Substitutions in a nanobody against a Tox-REase-3 domain protein

The target, a Tox-REase-3 domain-containing protein from Actinomycetes: MKFGNDPSGREFDVVSDEFIGQVKPGGQQLGSAFRNQGKESFEAARATGRKVYYHFDGEPGPGVIDKLYEYSARYGVDVVIDTTPF

The starting nanobody: QVQLVESGGGLVQAGGSLRLSCTASGRTSSIDTMAWFRQAPGKERDRVSAIALPNGNTWYHDSVKGRFTISRDNAKNTVYLQMNSLKPEDTAVYYCAAEGIDDDGEGDDYDYWGQGTQVTVSS

Co-folded model of the target and the binder:
């Protein structure tokens, strides 16, 4: 289940002093849209001295969590991942 | 275009060591990240390790942490995978992969792939 301010069900980025954040559905797959958004989020976090935060509404698909940690190493930016269903 | 060539695979007893090499050629200045994947018979291809070429930061799958070390020699366009304390479950074809700086993420996770090198760990 997605939760956010958008009635269409789009997930909202969370921007705070510490985080660039993303909210994603359970079963999120490692596709080009996810990878592109990930690169943008990690680059924005690097540029502003922030961390990246991902909350999945349940476990994502194969390779997704590993890819986020790979981006963390690539960009030198910490990532926090939460897979607890809403 | 980038070509990747792996070497160093072989047969080794459990507890042994191997060092894999992957040399990139072609438009290598466009590469940002290099990685190792592996695929055992009947299984999907799994991530093993990655290294960011500009800063040298590394990532390891939990199943190989403390046993495998990825390193780079940017002057030779080569990355290495030092595999220590090998186990039978490490048996797989190991693939080198590379992702470009300018890639917009279309298609597969990594842009370029080598032919693979077989690693067999006997018990």
């Amino acid at each position: 289940m997605k939760f956010g301010n958008d009635p269409s069900g789009r997930e909202f980025d969370v921007v705070s002093d510490e985080f660039i954040g993303q909210v994603k559905p359970g079963g999120q797959q490692l596709g080009s849209a996810f990878r592109n958004q990930g690169k943008e989020s990690f680059e924005a976090a690097r540029a502003t001295g922030r961390k990246v935060y991902y909350h999945f509404d349940g476990e994502p698909g194969p390779g997704v969590i590993d890819k986020l940690y790979e981006y963390s190493a690539r960009y030198g930016v910490d990532v926090v991942i939460d897979t607890t269903p809403f | 275009q980038v070509q990747l060539v792996e070497s160093g695979g072989g047969l080794v007893q459990a507890g042994g060591s191997l060092r894999l090499s992957c040399t990139a050629s072609g438009r290598t200045s466009s590469i940002d990240t290099m990685a190792w994947f592996r695929q055992a018979p009947g299984k999907e291809r799994d991530r093993v390790s990655a290294i960011a070429l500009p800063n040298g930061n590394t990532w390891y799958h939990d199943s190989v942490k403390g046993r495998f070390t990825i390193s780079r020699d940017n002057a030779k366009n080569t990355v290495y995978l030092q595999m220590n304390s090998l186990k039978p479950e490490d048996t797989a074809v190991y693939y080198c992969a590379a992702e470009g700086i300018d890639d917009d993420g279309e298609g597969d996770d990594y842009d370029y792939w080598g032919q693979g090198t077989q690693v067999t760990v006997s018990s």

The site is mainly helical, with target Arg35, Asn36 and Lys39 in one stretch and Lys67, Glu70, Ala73 and Arg74 in another. It is rich in positive charge and faces the nanobody's acidic CDR3, along with parts of CDR1, CDR2 and the framework. Numbering runs sequentially along each chain and follows no antibody scheme. Every structure and binding verdict here comes from computation, not experiment. Each candidate is compared with the working design, initially the starting nanobody.

1. What does G107D do in CDR3, where the glycine backbone hydrogen-bonds to target Arg35? The rank is essentially unchanged, and the working design stays. Asp107 only grazes Arg35, forming no salt bridge, and binder Gly105 also loses its bond to that arginine. Nearby opposite charges do not necessarily pair.

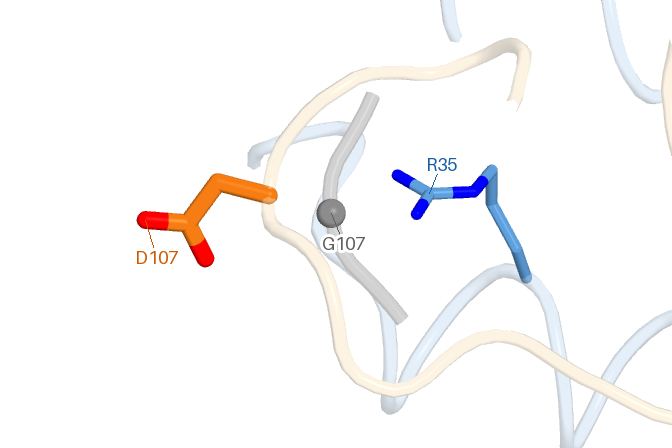
G107D beside target Arg35, with the old side chain gray, the new one orange and target residues blue. Throughout, dashed lines are the polar contacts of just the one model drawn; some don't hold up in repeat predictions, and the text doesn't count them.

2. Tyr110 in CDR3 lies against target Glu70 and hydrogen-bonds to it. How does Y110D fare? It ranks far lower, with no reliable placement on the target. Aspartate probably fails to replace the ring's contact while bringing negative charge toward a glutamate.

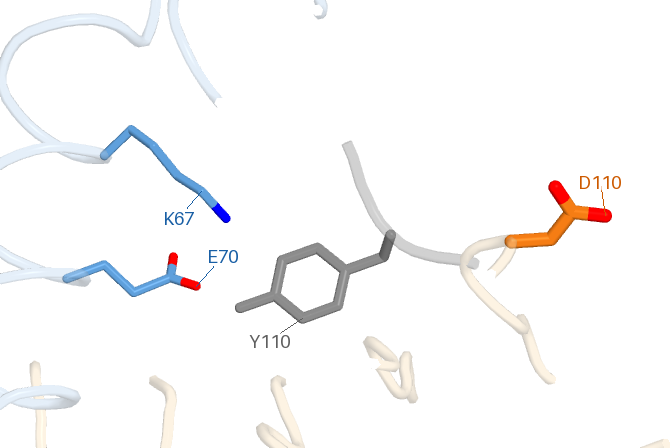
Y110D laid onto the earlier design's pose, with target Lys67 and Glu70.

3. What follows from D104G, at a CDR3 residue whose backbone hydrogen-bonds to target Asn36? Predicted binding holds level, and the substitution is not kept. Gly104 has little contact with Asn36, while binder Thr33 gains a hydrogen bond to target Arg74. The aspartate side chain seems dispensable.

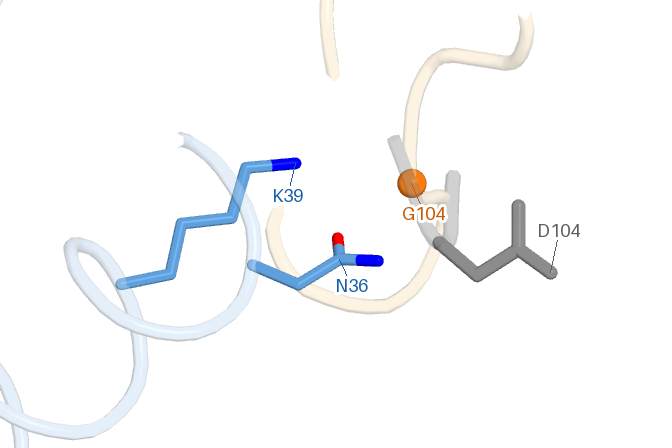
G104 replacing Asp104 (D104G), with target Asn36 and Lys39.

4. In CDR3, Gly100 skims target Arg74, and the Gly105 backbone hydrogen-bonds to target Arg35. Where does G100L/G105S rank? It ranks higher and becomes the working design. Leu100 makes no consistent target contact, but Ser105 rests against Arg35 and hydrogen-bonds to target Lys39 and, through its backbone, Asn36. These contacts may help, as may a stiffer loop with fewer glycines, but neither substitution is tested alone.

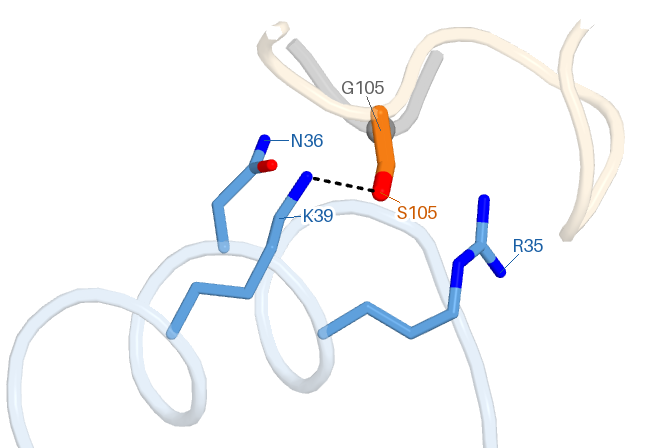
G105S with target Arg35, Asn36 and Lys39.

5. What is the effect of E106P/D109G in CDR3, where Glu106 brushes target Ser32 and Asp109 now forms salt bridges with target Arg35 and Lys67? The pair is predicted to weaken binding sharply. Both new residues merely graze Arg35, and binder Glu99 loses its bridge to target Lys39. Removing Asp109's charge is a plausible cause, though proline could also distort the loop.

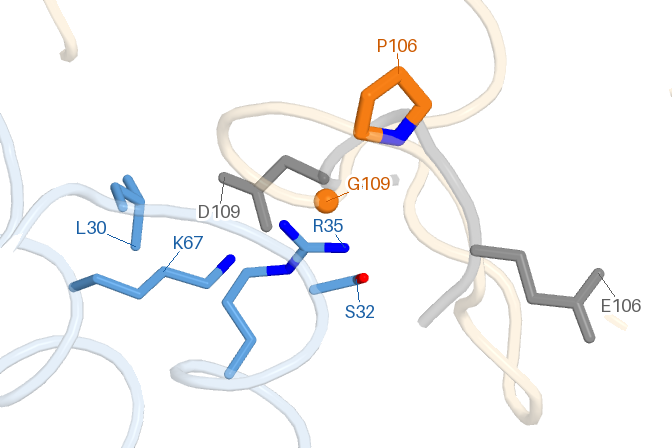
E106P/D109G with target Leu30, Ser32, Arg35 and Lys67.

6. Thr33 in CDR1 hydrogen-bonds to target Arg74 in the working design. What happens with T33Y? The candidate ranks much lower. Tyr33 lies against Arg74, but the pose shifts, and CDR2 residues Ala50 and Asn57 lose a contact with target Glu70 and a bond to target Ala73, respectively. Despite new bonds to target Tyr75, the ring appears too bulky for the original fit.

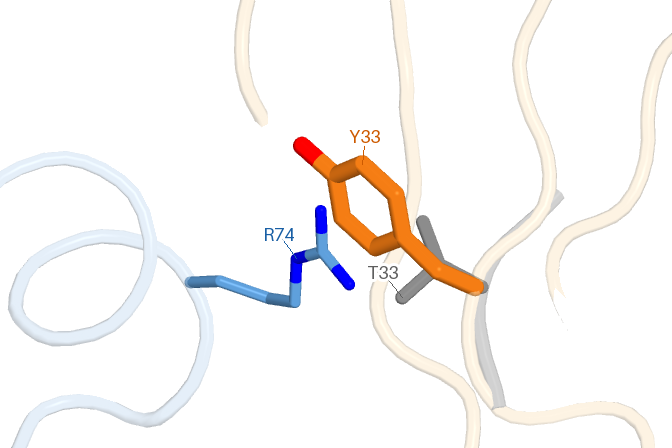
T33Y with target Arg74, the old binder laid onto the new pose.

7. The backbone of CDR3 Asp103 hydrogen-bonds to target Lys39. How does D103N compare? It ranks about the same and is set aside. Asn103 keeps the backbone bond, which needs no side-chain charge, although binder Ser105 and Glu99 lose some contacts.

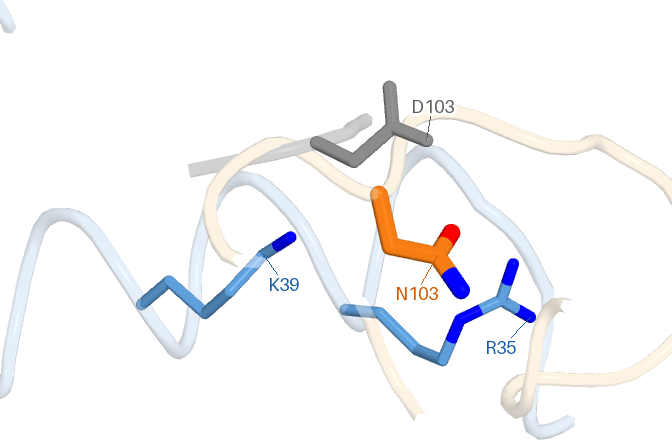
D103N with target Arg35 and Lys39, the old binder laid onto the new pose.

8. CDR1 Asp32 forms a salt bridge with target Arg74, as CDR3 Asp109 does with Arg35 and Lys67. What comes of D32N/D109Y? The rank falls steeply, and no dependable pose emerges. Neutralizing both acids probably costs attraction to this basic surface, and tyrosine adds bulk, but their shares cannot be separated.

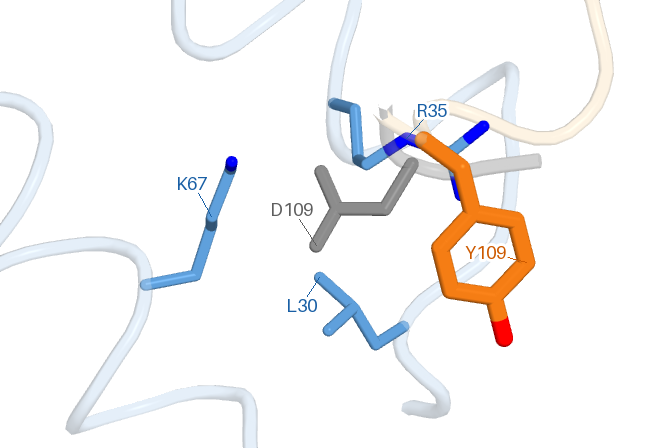
D109Y laid onto the earlier design's pose, with target Leu30, Arg35 and Lys67.

9. How does G107N/D109G do, given Gly107's backbone bond to target Arg35 and Asp109's bridges to Arg35 and Lys67? It ranks lower. Asn107 finds no lasting contact, Gly109 scarcely reaches either basic residue, and binder Ser105 loses its contacts. Since G107D was tolerated earlier, the loss of Asp109 is the likelier cause.

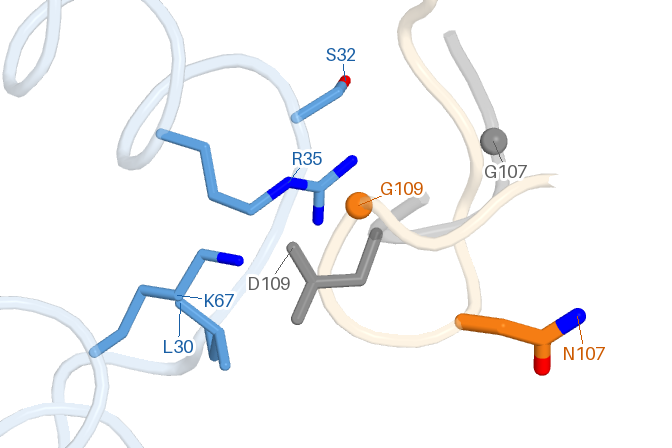
G107N/D109G with target Leu30, Ser32, Arg35 and Lys67.

10. What about G107A alone, at that same glycine bonded to target Arg35? There is no clear change in rank, so glycine stays. Ala107 has only a fleeting contact with Arg35, and binder Ser105 again loses its contacts, suggesting that these are not essential.

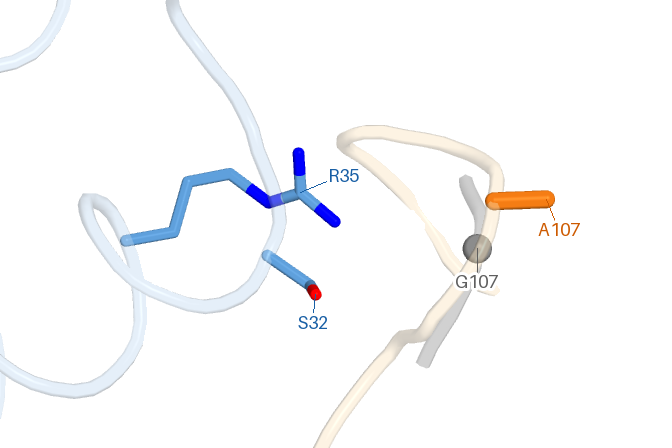
G107A with target Ser32 and Arg35.

11. Glu106 in CDR3 only brushes target Ser32. What does E106D bring? The candidate ties with the working design and is not adopted. The shorter acid keeps the charge and the marginal contact, so little changes at the interface.

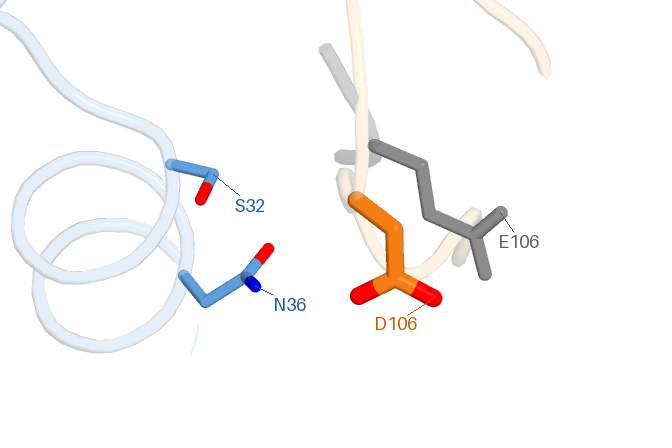
E106D with target Ser32 and Asn36.

12. CDR2 Asn57 rests on target Ala73 and hydrogen-bonds to its backbone, while CDR3 Asp104 now just skirts target Asn36 and Lys39. What does N57V/D104T yield? It is predicted to weaken binding greatly. Val57 hardly meets Ala73, Thr104 has no stable contact, and binder Asn55 loses its bond to the target Arg74 backbone. Valine's side chain cannot hydrogen-bond and D104G was tolerated, which points to position 57 without isolating it.

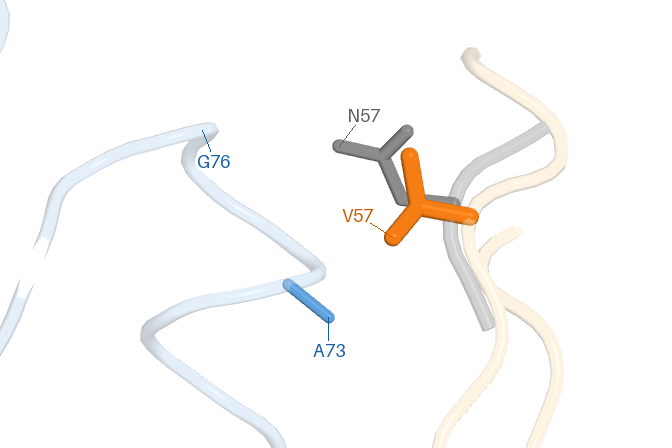
N57V with target Ala73 and Gly76.

13. What does T33A do in CDR1, where threonine hydrogen-bonds to target Arg74? It is predicted to strengthen binding and is carried forward. Ala33 makes little contact with Arg74, but binder Asn57 now bonds to that arginine's backbone, framework Arg47 to the target Gly63 backbone, and the Leu100 backbone to target Lys39. Although some other contacts go, a smaller side chain may let the surfaces settle together better.

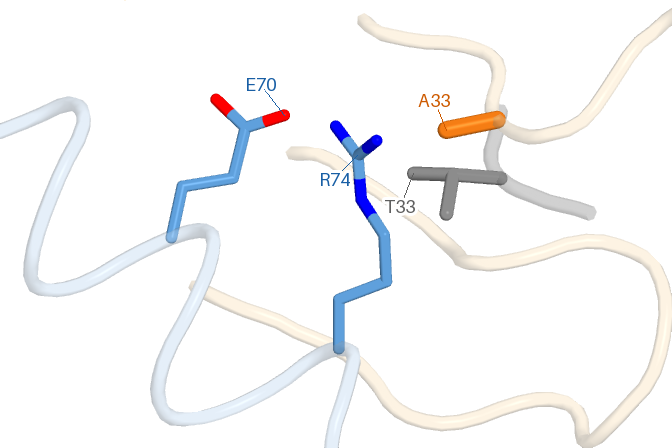
T33A with target Glu70 and Arg74.

14. CDR3 Asp103 now has a salt bridge to target Arg35 and a backbone bond to Asn36. Where does D103P land? It ranks higher, giving a new working design. Pro103 keeps the backbone bond and nestles against target Ser32, Arg35, Asn36 and Lys39. Binder Glu99 gains a bridge to Arg35 and a hydrogen bond to target Tyr71, and Asp32 gains a bridge to Lys39. Since asparagine made no difference, proline's shape and rigidity probably matter more than the removal of charge.

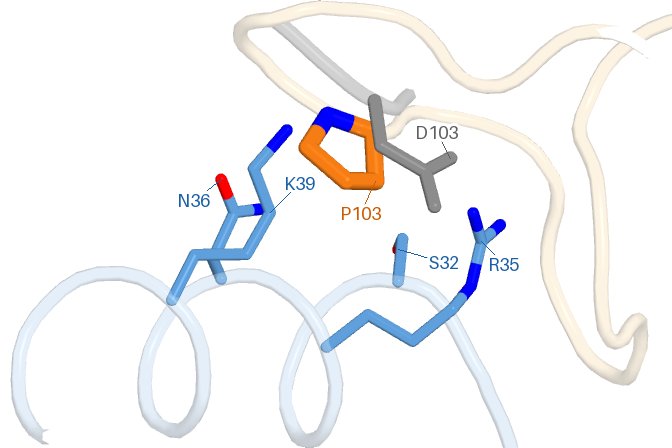
D103P with target Ser32, Arg35, Asn36 and Lys39.

15. Ala33 in CDR1 now sits against target Arg74. How does A33E turn out? Far lower in rank, with no trustworthy pose. Glutamate could in principle pair with arginine, but like tyrosine it may be too large here, and target Glu70 could repel it.

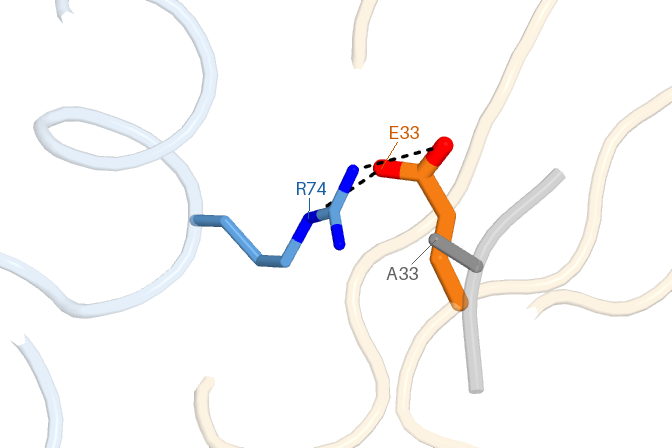
A33E with target Arg74.

16. In CDR3, Glu99 bridges to target Arg35, Lys39, Lys67 and Arg74 and hydrogen-bonds to Tyr71, while Glu106 hydrogen-bonds to Ser32. What results from E99L/E106M? The pair ranks far lower and cannot be placed with confidence. Putting a hydrocarbon side chain amid that positive cluster is the likely cause, though methionine may contribute.

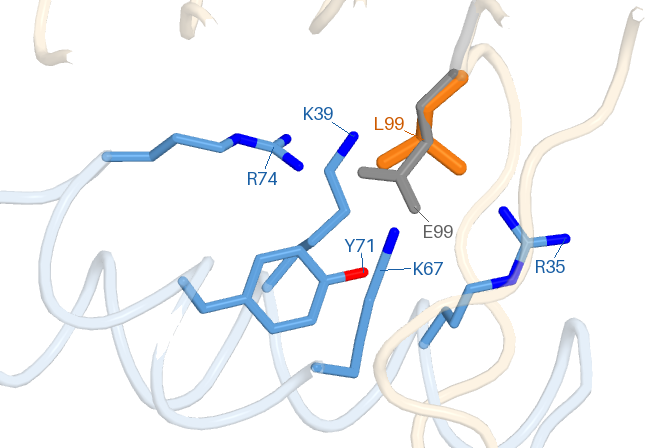
E99L laid onto the earlier design's pose, with target Arg35, Lys39, Lys67, Tyr71 and Arg74.

The best design is candidate 14, carrying T33A/G100L/D103P/G105S. It ranks far higher than the start, and its interface is predicted with confidence.

Its sequence: QVQLVESGGGLVQAGGSLRLSCTASGRTSSIDAMAWFRQAPGKERDRVSAIALPNGNTWYHDSVKGRFTISRDNAKNTVYLQMNSLKPEDTAVYYCAAELIDPDSEGDDYDYWGQGTQVTVSS

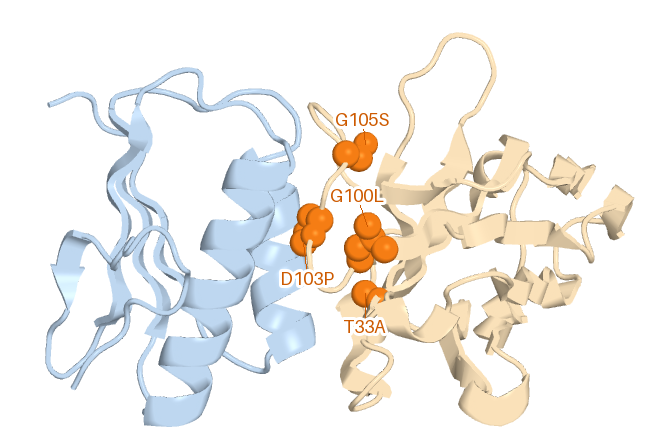
The final complex, with the target pale blue, the binder pale orange and side chains that differ from the start as orange spheres.

For this target, the predictions favor well-placed acids at binder positions 32, 99 and 109, facing target Arg35, Lys39, Lys67 and Arg74, though each is replaced only alongside another substitution. They favor tyrosine at binder position 110 against target Glu70, and probably asparagine at 57 to bond with the target backbone around Ala73 and Arg74. Binder position 33 does best with a small side chain, and 103 with proline against the helix bearing Arg35. Leu100 and Ser105 are favored as a pair, while 104, 106 and 107 tolerate the single substitutions tried. The changes to avoid are bulk at 33, an acid at 33 or 110, and removal of the acids that pair with the target's basic cluster.